A phenylalanine marks this site on a bacterial GAF domain-containing protein, lying in a nonpolar patch bordered by arginine-rich loops. The starting design was a 93-residue minibinder that met it mainly with its fourth helix. All structures and binding effects here were computed, not measured, and may be mistaken.

Target sequence: MLTHANAVTTFRQLLRTKGVRAALGFLNSISTHRFTALFRFEGGTLRNLHLIDRENPRVERCPDLPVLESYCVYVRNSAKPFLVDDSLHDERVEGHPKRQVVQSYCGVPLINVDGTLFGTICHFDFKPIPFTRDEAFLLDEVAPLLIEAIQATEWYPEIG

Starting binder: SMSRAERRREAERKAAELLKKLEEAVKRKDVKEAQKIIEQIVKEAKGFKDVGRKALEEAKKIIEENAKTEEEIENAGMLKFVVSMMEGNVANQ

Computed backbone of the complex, before any changes:
């Protein structure tokens, strides 16, 4: 059984030896949710840097989208984690354009060393799959490691 | 007024038209237009889940058949995510 400490250690090792996408693949492999995604905030646009889809491993990205059309808007506005176990029974997302299709989501902020918001790391699914506390904490624990790895490599997306 | 059978046939005709436009957009590498077309397929098939589902399966074939270069393969991945999202939309109706 994989403990939190073992999961963080494995994630850090993969980041260092195999890179960001491999580390995200590991996170997805121990999540109950179909998708894991890394997004960057670019004004009102959410730019997808990596997408892991366990049902379609050859899919590597989703299209950029308005921040307002993603639950990542709630992470941007609060600079804190946002978690929805079942969108259809959560009043906070009533009226959101993705409420009917993205039915579970856990996203945490990726914060640069200067305190600005870089983006989000998230798990989500088209089904209402509840997150355990451990799953949410793991995302929060690995977020600083992701920022560190991004800064230590040439992995900054070009701003067009 | 149109009967249910007539509305179904109209949905099938519109899906076929949209699939032709999708192929053109995919060949032009116009991911934004291709995404809009895939979303429109679901809107035009509202009320006829089997029409929507079949059209989305055809969209996947079109996307995959036109992915030869690295850029086209990357575009195909993004569009397959869009199809997956629309399949979820149809299933949740």
């Amino acid at each position: 059984m994989l403990t939190h400490a073992n999961a963080v250690t494995t994630f850090r090792q993969l980041l260092r030896t195999k890179g960001v996408r491999a580390a995200l693949g590991f996170l997805n492999s121990i999540s109950t949710h179909r998708f894991t995604a890394l997004f960057r905030f670019e004004g009102g646009t959410l730019r997808n840097l990596h997408l892991i889809d366990r049902e379609n491993p050859r899919v590597e990205r989703c299209p950029d989208l308005p921040v307002l059309e993603s639950y990542c808007v709630y992470v941007r506005n609060s600079a804190k984690p946002f978690l929805v176990d079942d969108s259809l029974h959560d009043e906070r997302v009533e009226g959101h354009p993705k409420r009917q299709v993205v039915q579970s989501y856990c996203g945490v902020p990726l914060i640069n060393v200067d305190g600005t918001l870089f983006g989000t790391i998230c798990h989500f699914d088209f089904k209402p799959i509840p997150f355990t506390r451990d799953e949410a904490f793991l995302l929060d624990e690995v977020a600083p490691l992701l920022i560190e790895a991004i800064q230590a490599t040439e992995w900054y997306p070009e701003i067009g | 007024s149109m009967s249910r059978a007539e509305r179904r046939r109209e949905a099938e005709r519109k899906a076929a038209e949209l699939l032709k436009k999708l192929e053109e957009a995919v060949k032009r590498k116009d991911v934004k237009e291709a995404q809009k077309i895939i979303e429109q397929i679901v809107k035009e098939a509202k009320g006829f889940k089997d029409v929507g589902r079949k059209a989305l399966e055809e969209a996947k074939k079109i996307i995959e058949e036109n992915a030869k270069t690295e850029e086209e393969i990357e575009n195909a991945g993004m569009l397959k995510f869009v199809v997956s999202m629309m399949e979820g939309n149809v299933a949740n109706q």

That phenylalanine, the target's Phe35, joined Leu51, Cys62 and Phe124 around binder Phe81. On one side, binder Met78 lay along target residues 61 to 63; on the other, binder Met85 reached target Lys98, Val101 and Phe126. All mutations were in the binder, each made on the current lead and judged against it.

## Variant 1

M78R+G88M was predicted to be damaging. Arg78 kept methionine's contacts with target Arg61, Cys62 and Pro63, but brought a positive charge close to Arg61. Repulsion may have outweighed Met88's new packing against target Val101 and Phe126, although neither mutation was tested alone.

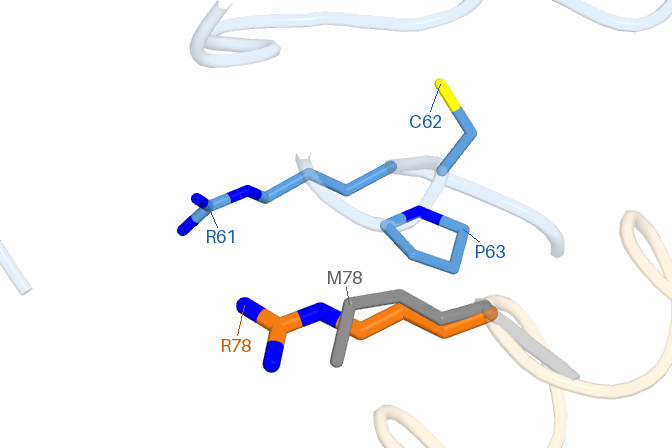
M78R beside target Arg61, Cys62 and Pro63, with the old side chain gray, the new one orange and target residues blue. Only one of the repeated predictions is pictured each time, with dashes for its possible hydrogen bonds; the description keeps to bonds found in a majority of the models.

## Variant 2

F81K+N92M was expected to be a much weaker binder. No reliable bound structure emerged. Lysine offered a charge to the nonpolar patch that had held Phe81, and methionine could not reproduce Asn92's hydrogen bond to the backbone of target Gln100. Either could have contributed.

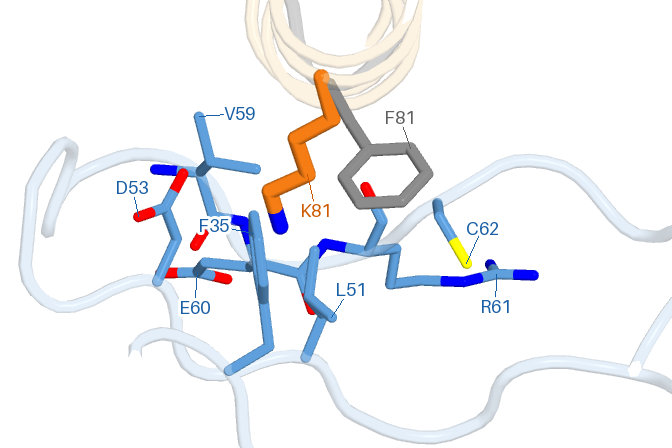
F81K, overlaid on the earlier pose, near target Phe35, Leu51 and Cys62.

## Variant 3

With F81M alone, predicted binding was greatly reduced. The binder again had no convincing placement. Methionine is hydrophobic but flexible, suggesting that the patch around target Phe35 needed the shape of a flat ring as well.

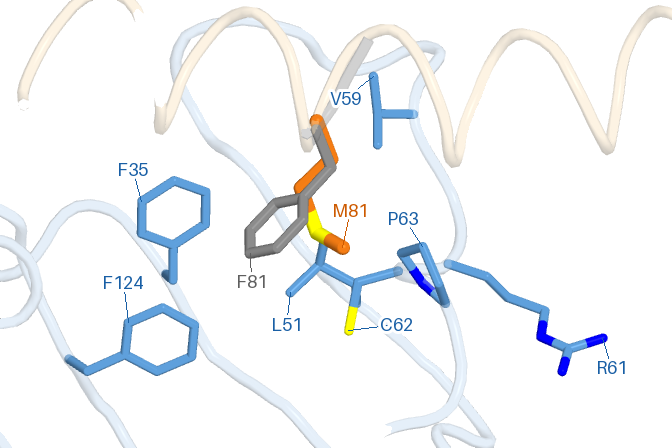
F81M, overlaid on the earlier pose, near target Phe35, Leu51, Cys62 and Phe124.

## Variant 4

The predicted effect of K80F+V82W was strongly negative. Lys80 had rested against target Val59, and Val82 against Pro63, but the new complex was too uncertain to interpret. Tryptophan may have been too bulky for the space beside the proline.

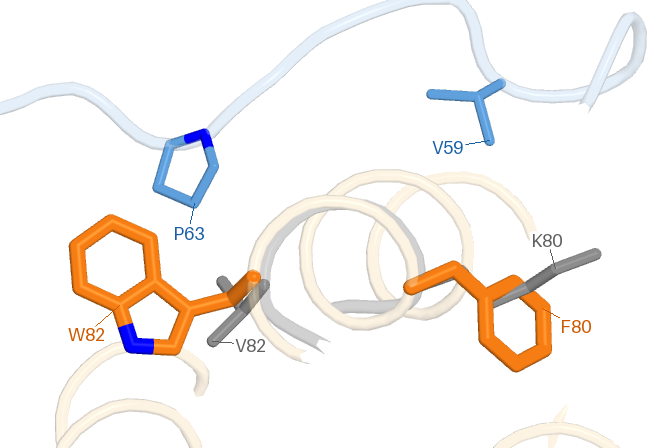
K80F+V82W with target Val59 and Pro63.

## Variant 5

N89L was predicted to be advantageous and became the current lead. Asparagine had packed against target Val101 alone, whereas leucine also reached Gln100, and binder Asn92 gained a hydrogen bond to the backbone of target Phe126. A nonpolar side chain probably suited the valine better than an amide, which is costly to remove from water.

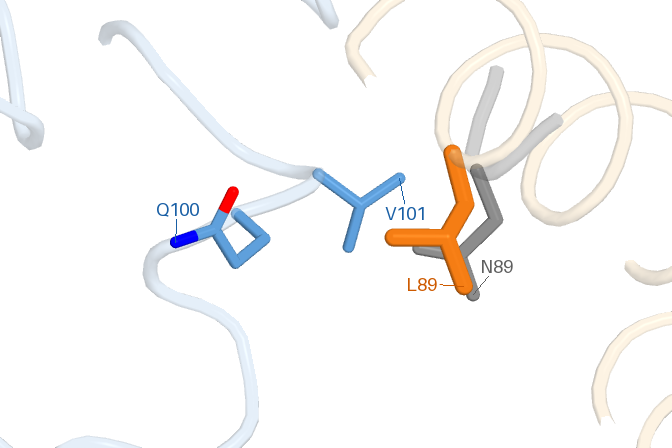
N89L beside target Gln100 and Val101.

## Variant 6

M78K+L89R was predicted to bind more weakly. Lys78 preserved the packing along target residues 61 to 63, but Arg89 only grazed target Pro97 and Val101. Losing leucine's fit was a plausible cause, as was adding positive charge near an arginine-rich surface.

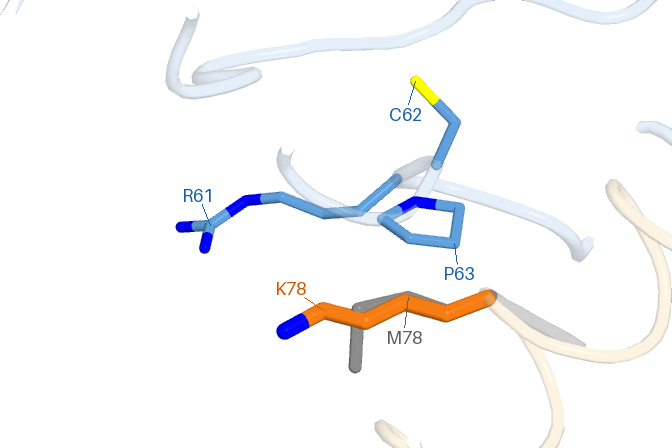
M78K beside target Arg61, Cys62 and Pro63.

## Variant 7

Q35E+L89A was predicted to be severely damaging. Binder Glu35 met target Pro63 as glutamine had, while Ala89 lost Gln100 and scarcely reached Val101. Asn92's bond to target Phe126 also disappeared. The contacts pointed to alanine being too short, though the new charge could have mattered too.

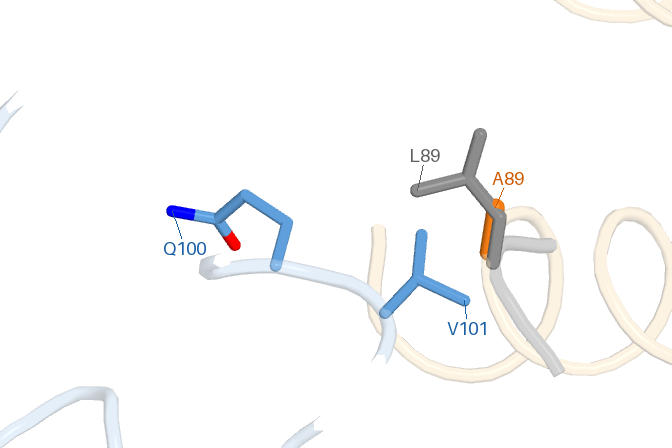
L89A beside target Gln100 and Val101.

## Variant 8

Predicted binding fell sharply with M78F+V82M. Both original residues had leaned on target Pro63, and enlarging them together left no dependable model of the complex. Crowding against that loop was a possible explanation.

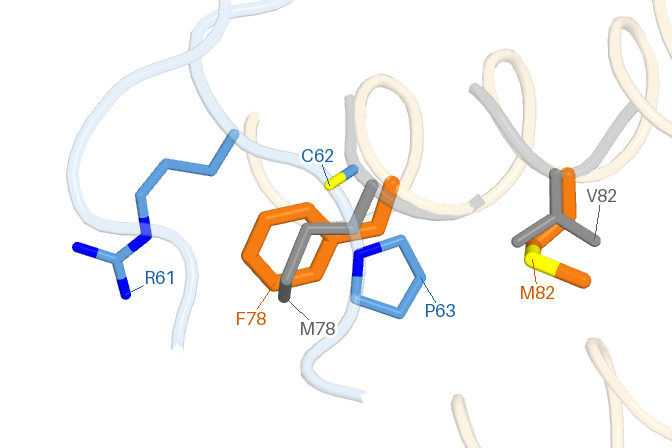
M78F+V82M with target Arg61, Cys62 and Pro63.

## Variant 9

K80F+S84A was expected to be a stronger binder and replaced the current lead. Lys80 had touched target Val59 while holding its charge near Arg58. Phe80 instead packed against that arginine, which also formed a salt bridge with binder Glu64. Ala84 gave up serine's hydrogen bond to target Arg34, and Asn92 lost its bond to target Phe126.

Exchanging repulsion for an aromatic contact probably helped, but alanine's share, perhaps through helix stability, could not be separated. The result also made V82W the likelier liability in variant 4.

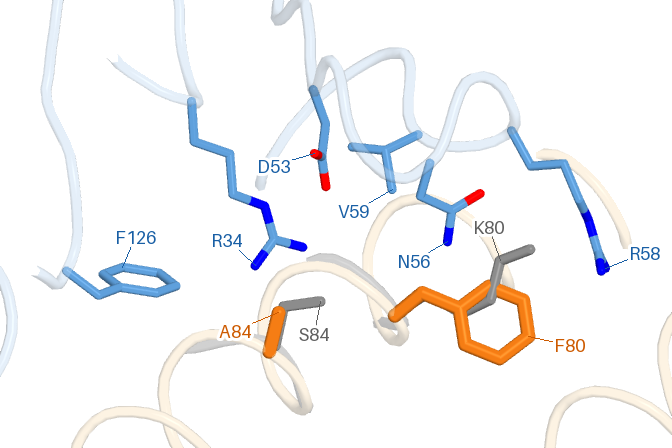
K80F+S84A with target Arg34, Arg58, Val59 and Phe126.

## Variant 10

For E64D+M86Q the predicted effect was positive, and both mutations were carried forward. Asp64, on the third helix, retained the salt bridge to target Arg58, while position 86 had no consistent target contact before or after. Elsewhere, Met85 added target Val102 and Asn92 regained the Phe126 backbone. A small shift in seating may have helped, but the mutated residues' own contacts did not explain the gain.

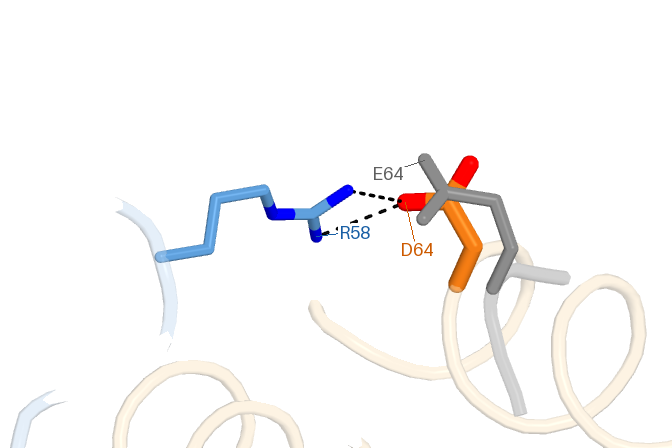
E64D beside target Arg58.

## Variant 11

D64Q+M85W was predicted to bind far more weakly. Gln64 reduced the salt bridge with target Arg58 to a hydrogen bond, and Trp85 touched the same residues as methionine. Binder Met78 lost target Pro63, while binder Gly77 and Phe81 made new contacts with target Glu60 and Val59, respectively. The large ring may have displaced the helix, compounding the loss of charge pairing.

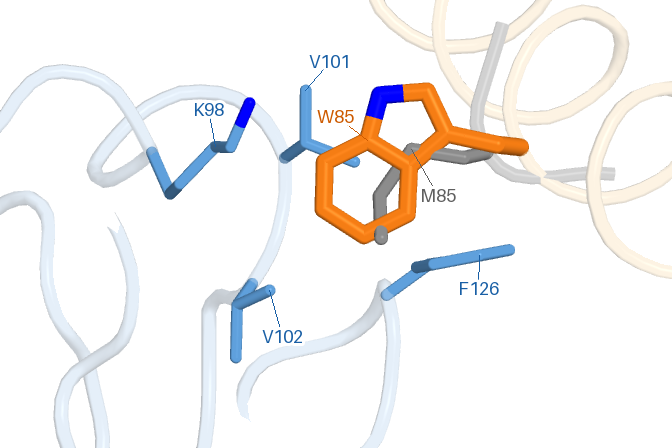
M85W among target Lys98, Val101, Val102 and Phe126.

## Variant 12

N92D reduced predicted binding. Asn92 had packed against target Gln100 and hydrogen-bonded to the backbones of Gln100 and Phe126. Aspartate held no lasting contact, and Met85 lost target Val102. Although similar in size, aspartate lacks asparagine's side-chain hydrogen-bond donor, which the target's backbone carbonyls probably required.

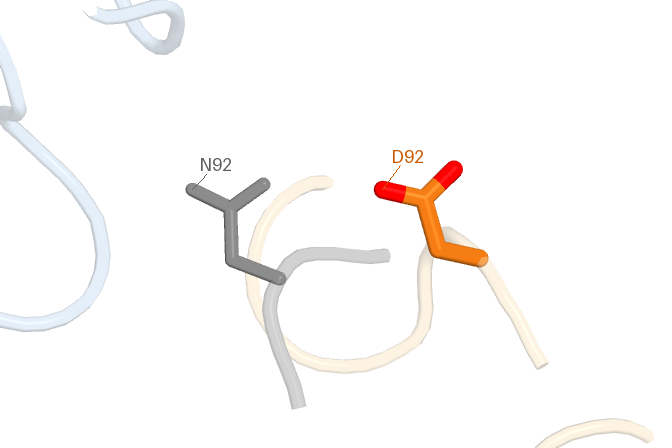
N92D, with the old binder overlaid on the new pose and no target residue near enough to draw.

## Variant 13

The predicted effect of F81L was heavily negative. No trustworthy binding arrangement remained. Like methionine, leucine preserved hydrophobicity, but it presumably could not fill the ring's place among target Phe35, Leu51, Cys62 and Phe124.

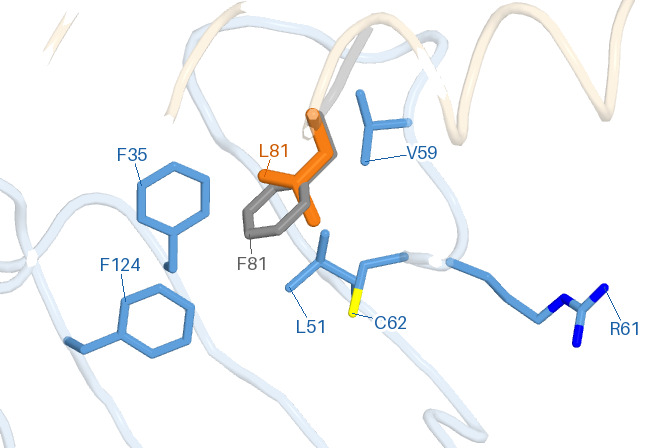
F81L with target Phe35, Leu51, Cys62 and Phe124.

## Variant 14

F81Y+M85V was expected to be a far weaker binder. Its position on the target was unresolved. Tyrosine kept the ring but added a hydroxyl in nonpolar surroundings, while valine was probably too short to span target Lys98, Val101, Val102 and Phe126. The pairing left tyrosine's own effect unknown.

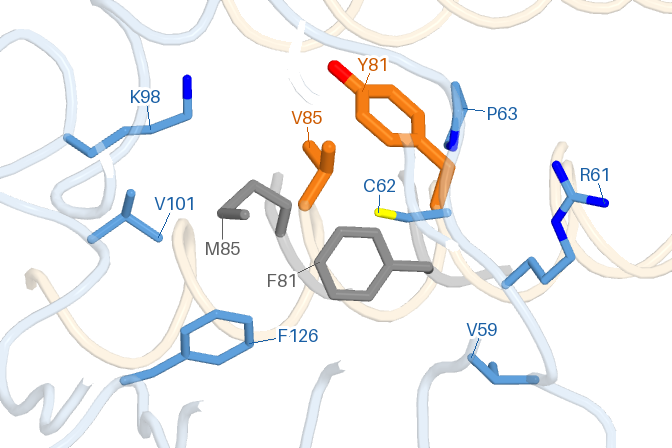
F81Y+M85V, overlaid on the earlier pose, near target Cys62, Lys98, Val101 and Phe126.

## Variant 15

F81P was predicted to be highly damaging. The complex could not be modelled with confidence. Proline removed the ring that had met target Phe35 and its neighbors, and may also have distorted the main binding helix.

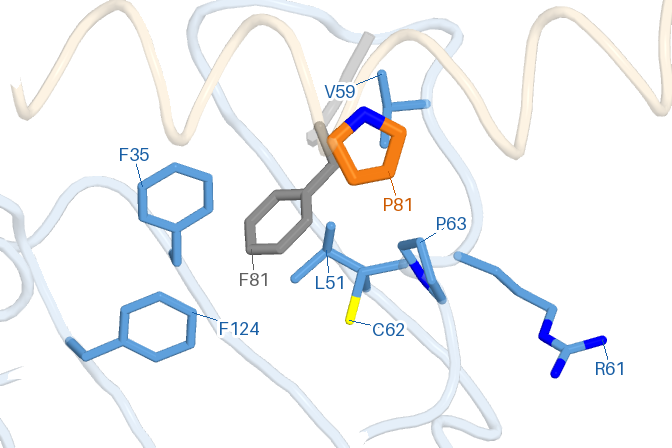
F81P with target Phe35, Leu51, Cys62 and Phe124.

## Variant 16

F80Y+N92H lowered predicted binding. Tyr80 stayed against target Arg58 and added a hydrogen bond to it. His92 kept the bond to the Phe126 backbone but left target Gln100 for Gln103. Losing the Gln100 contacts may have cost more than the new bonds supplied.

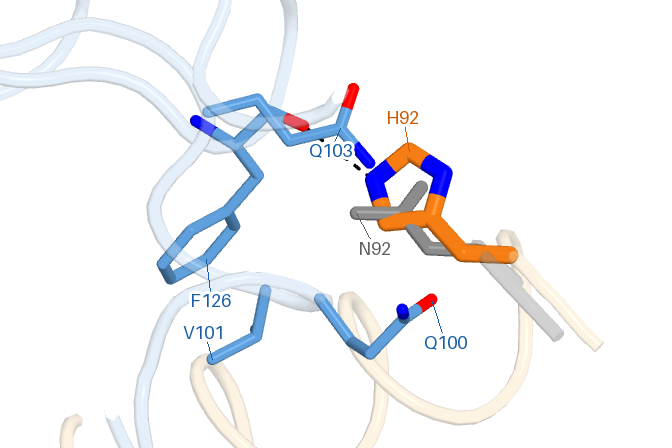
N92H with target Gln100, Val101, Gln103 and Phe126.

## Variant 17

Q93N was predicted to be tolerated, with essentially no change, and the current lead stayed. Both amides only brushed target Gln100 from the binder's terminal loop, so shortening the side chain probably had little to disturb.

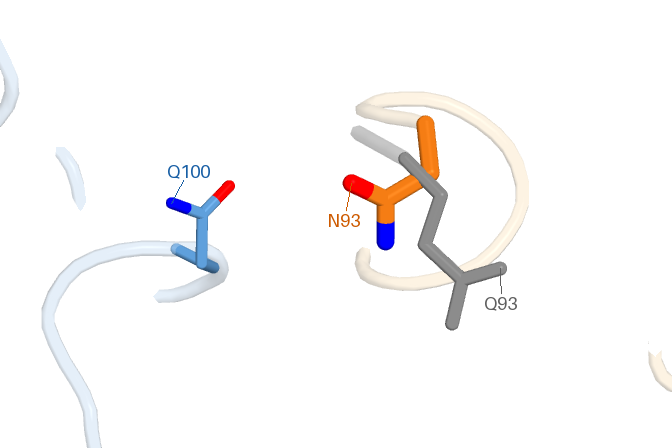
Q93N beside target Gln100.

## The resulting design

The best design was variant 10, carrying E64D+K80F+S84A+M86Q+N89L. It was predicted to bind much more tightly than the starting design, with a confidently modelled interface.

Final binder: SMSRAERRREAERKAAELLKKLEEAVKRKDVKEAQKIIEQIVKEAKGFKDVGRKALEEAKKIIDENAKTEEEIENAGMLFFVVAMQEGLVANQ

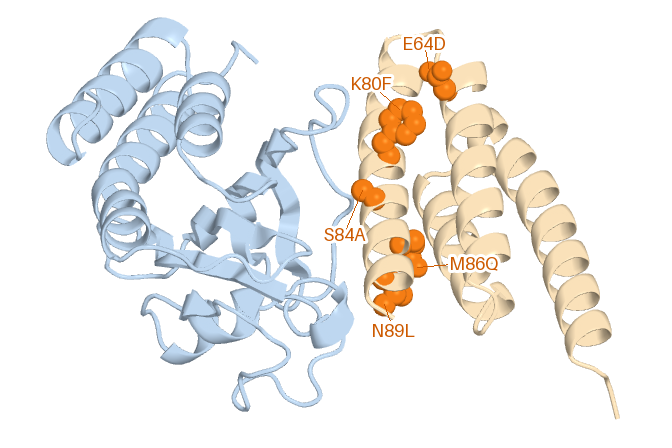
The final complex, with the target pale blue, the binder pale orange and side chains that differ from the start as orange spheres.

## What the predictions favored

The clearest preference was for phenylalanine at binder position 81, against target Phe35, Leu51, Cys62 and Phe124. Methionine, leucine and proline each sharply reduced predicted binding on their own. Single mutations also supported leucine at 89, beside target Gln100 and Val101, and asparagine at 92, bonding to the target backbone.

The remaining preferences came from paired mutations and were less certain. The predictions favored an acidic residue at 64 and phenylalanine at 80 around target Arg58, methionine at 78 and a compact valine at 82 beside target Pro63, and methionine at 85 between target Val101 and Phe126. They argued against positive charge near the target's arginines, extra bulk at 82, a much larger or smaller residue at 85, a tiny or charged one at 89, and aspartate at 92.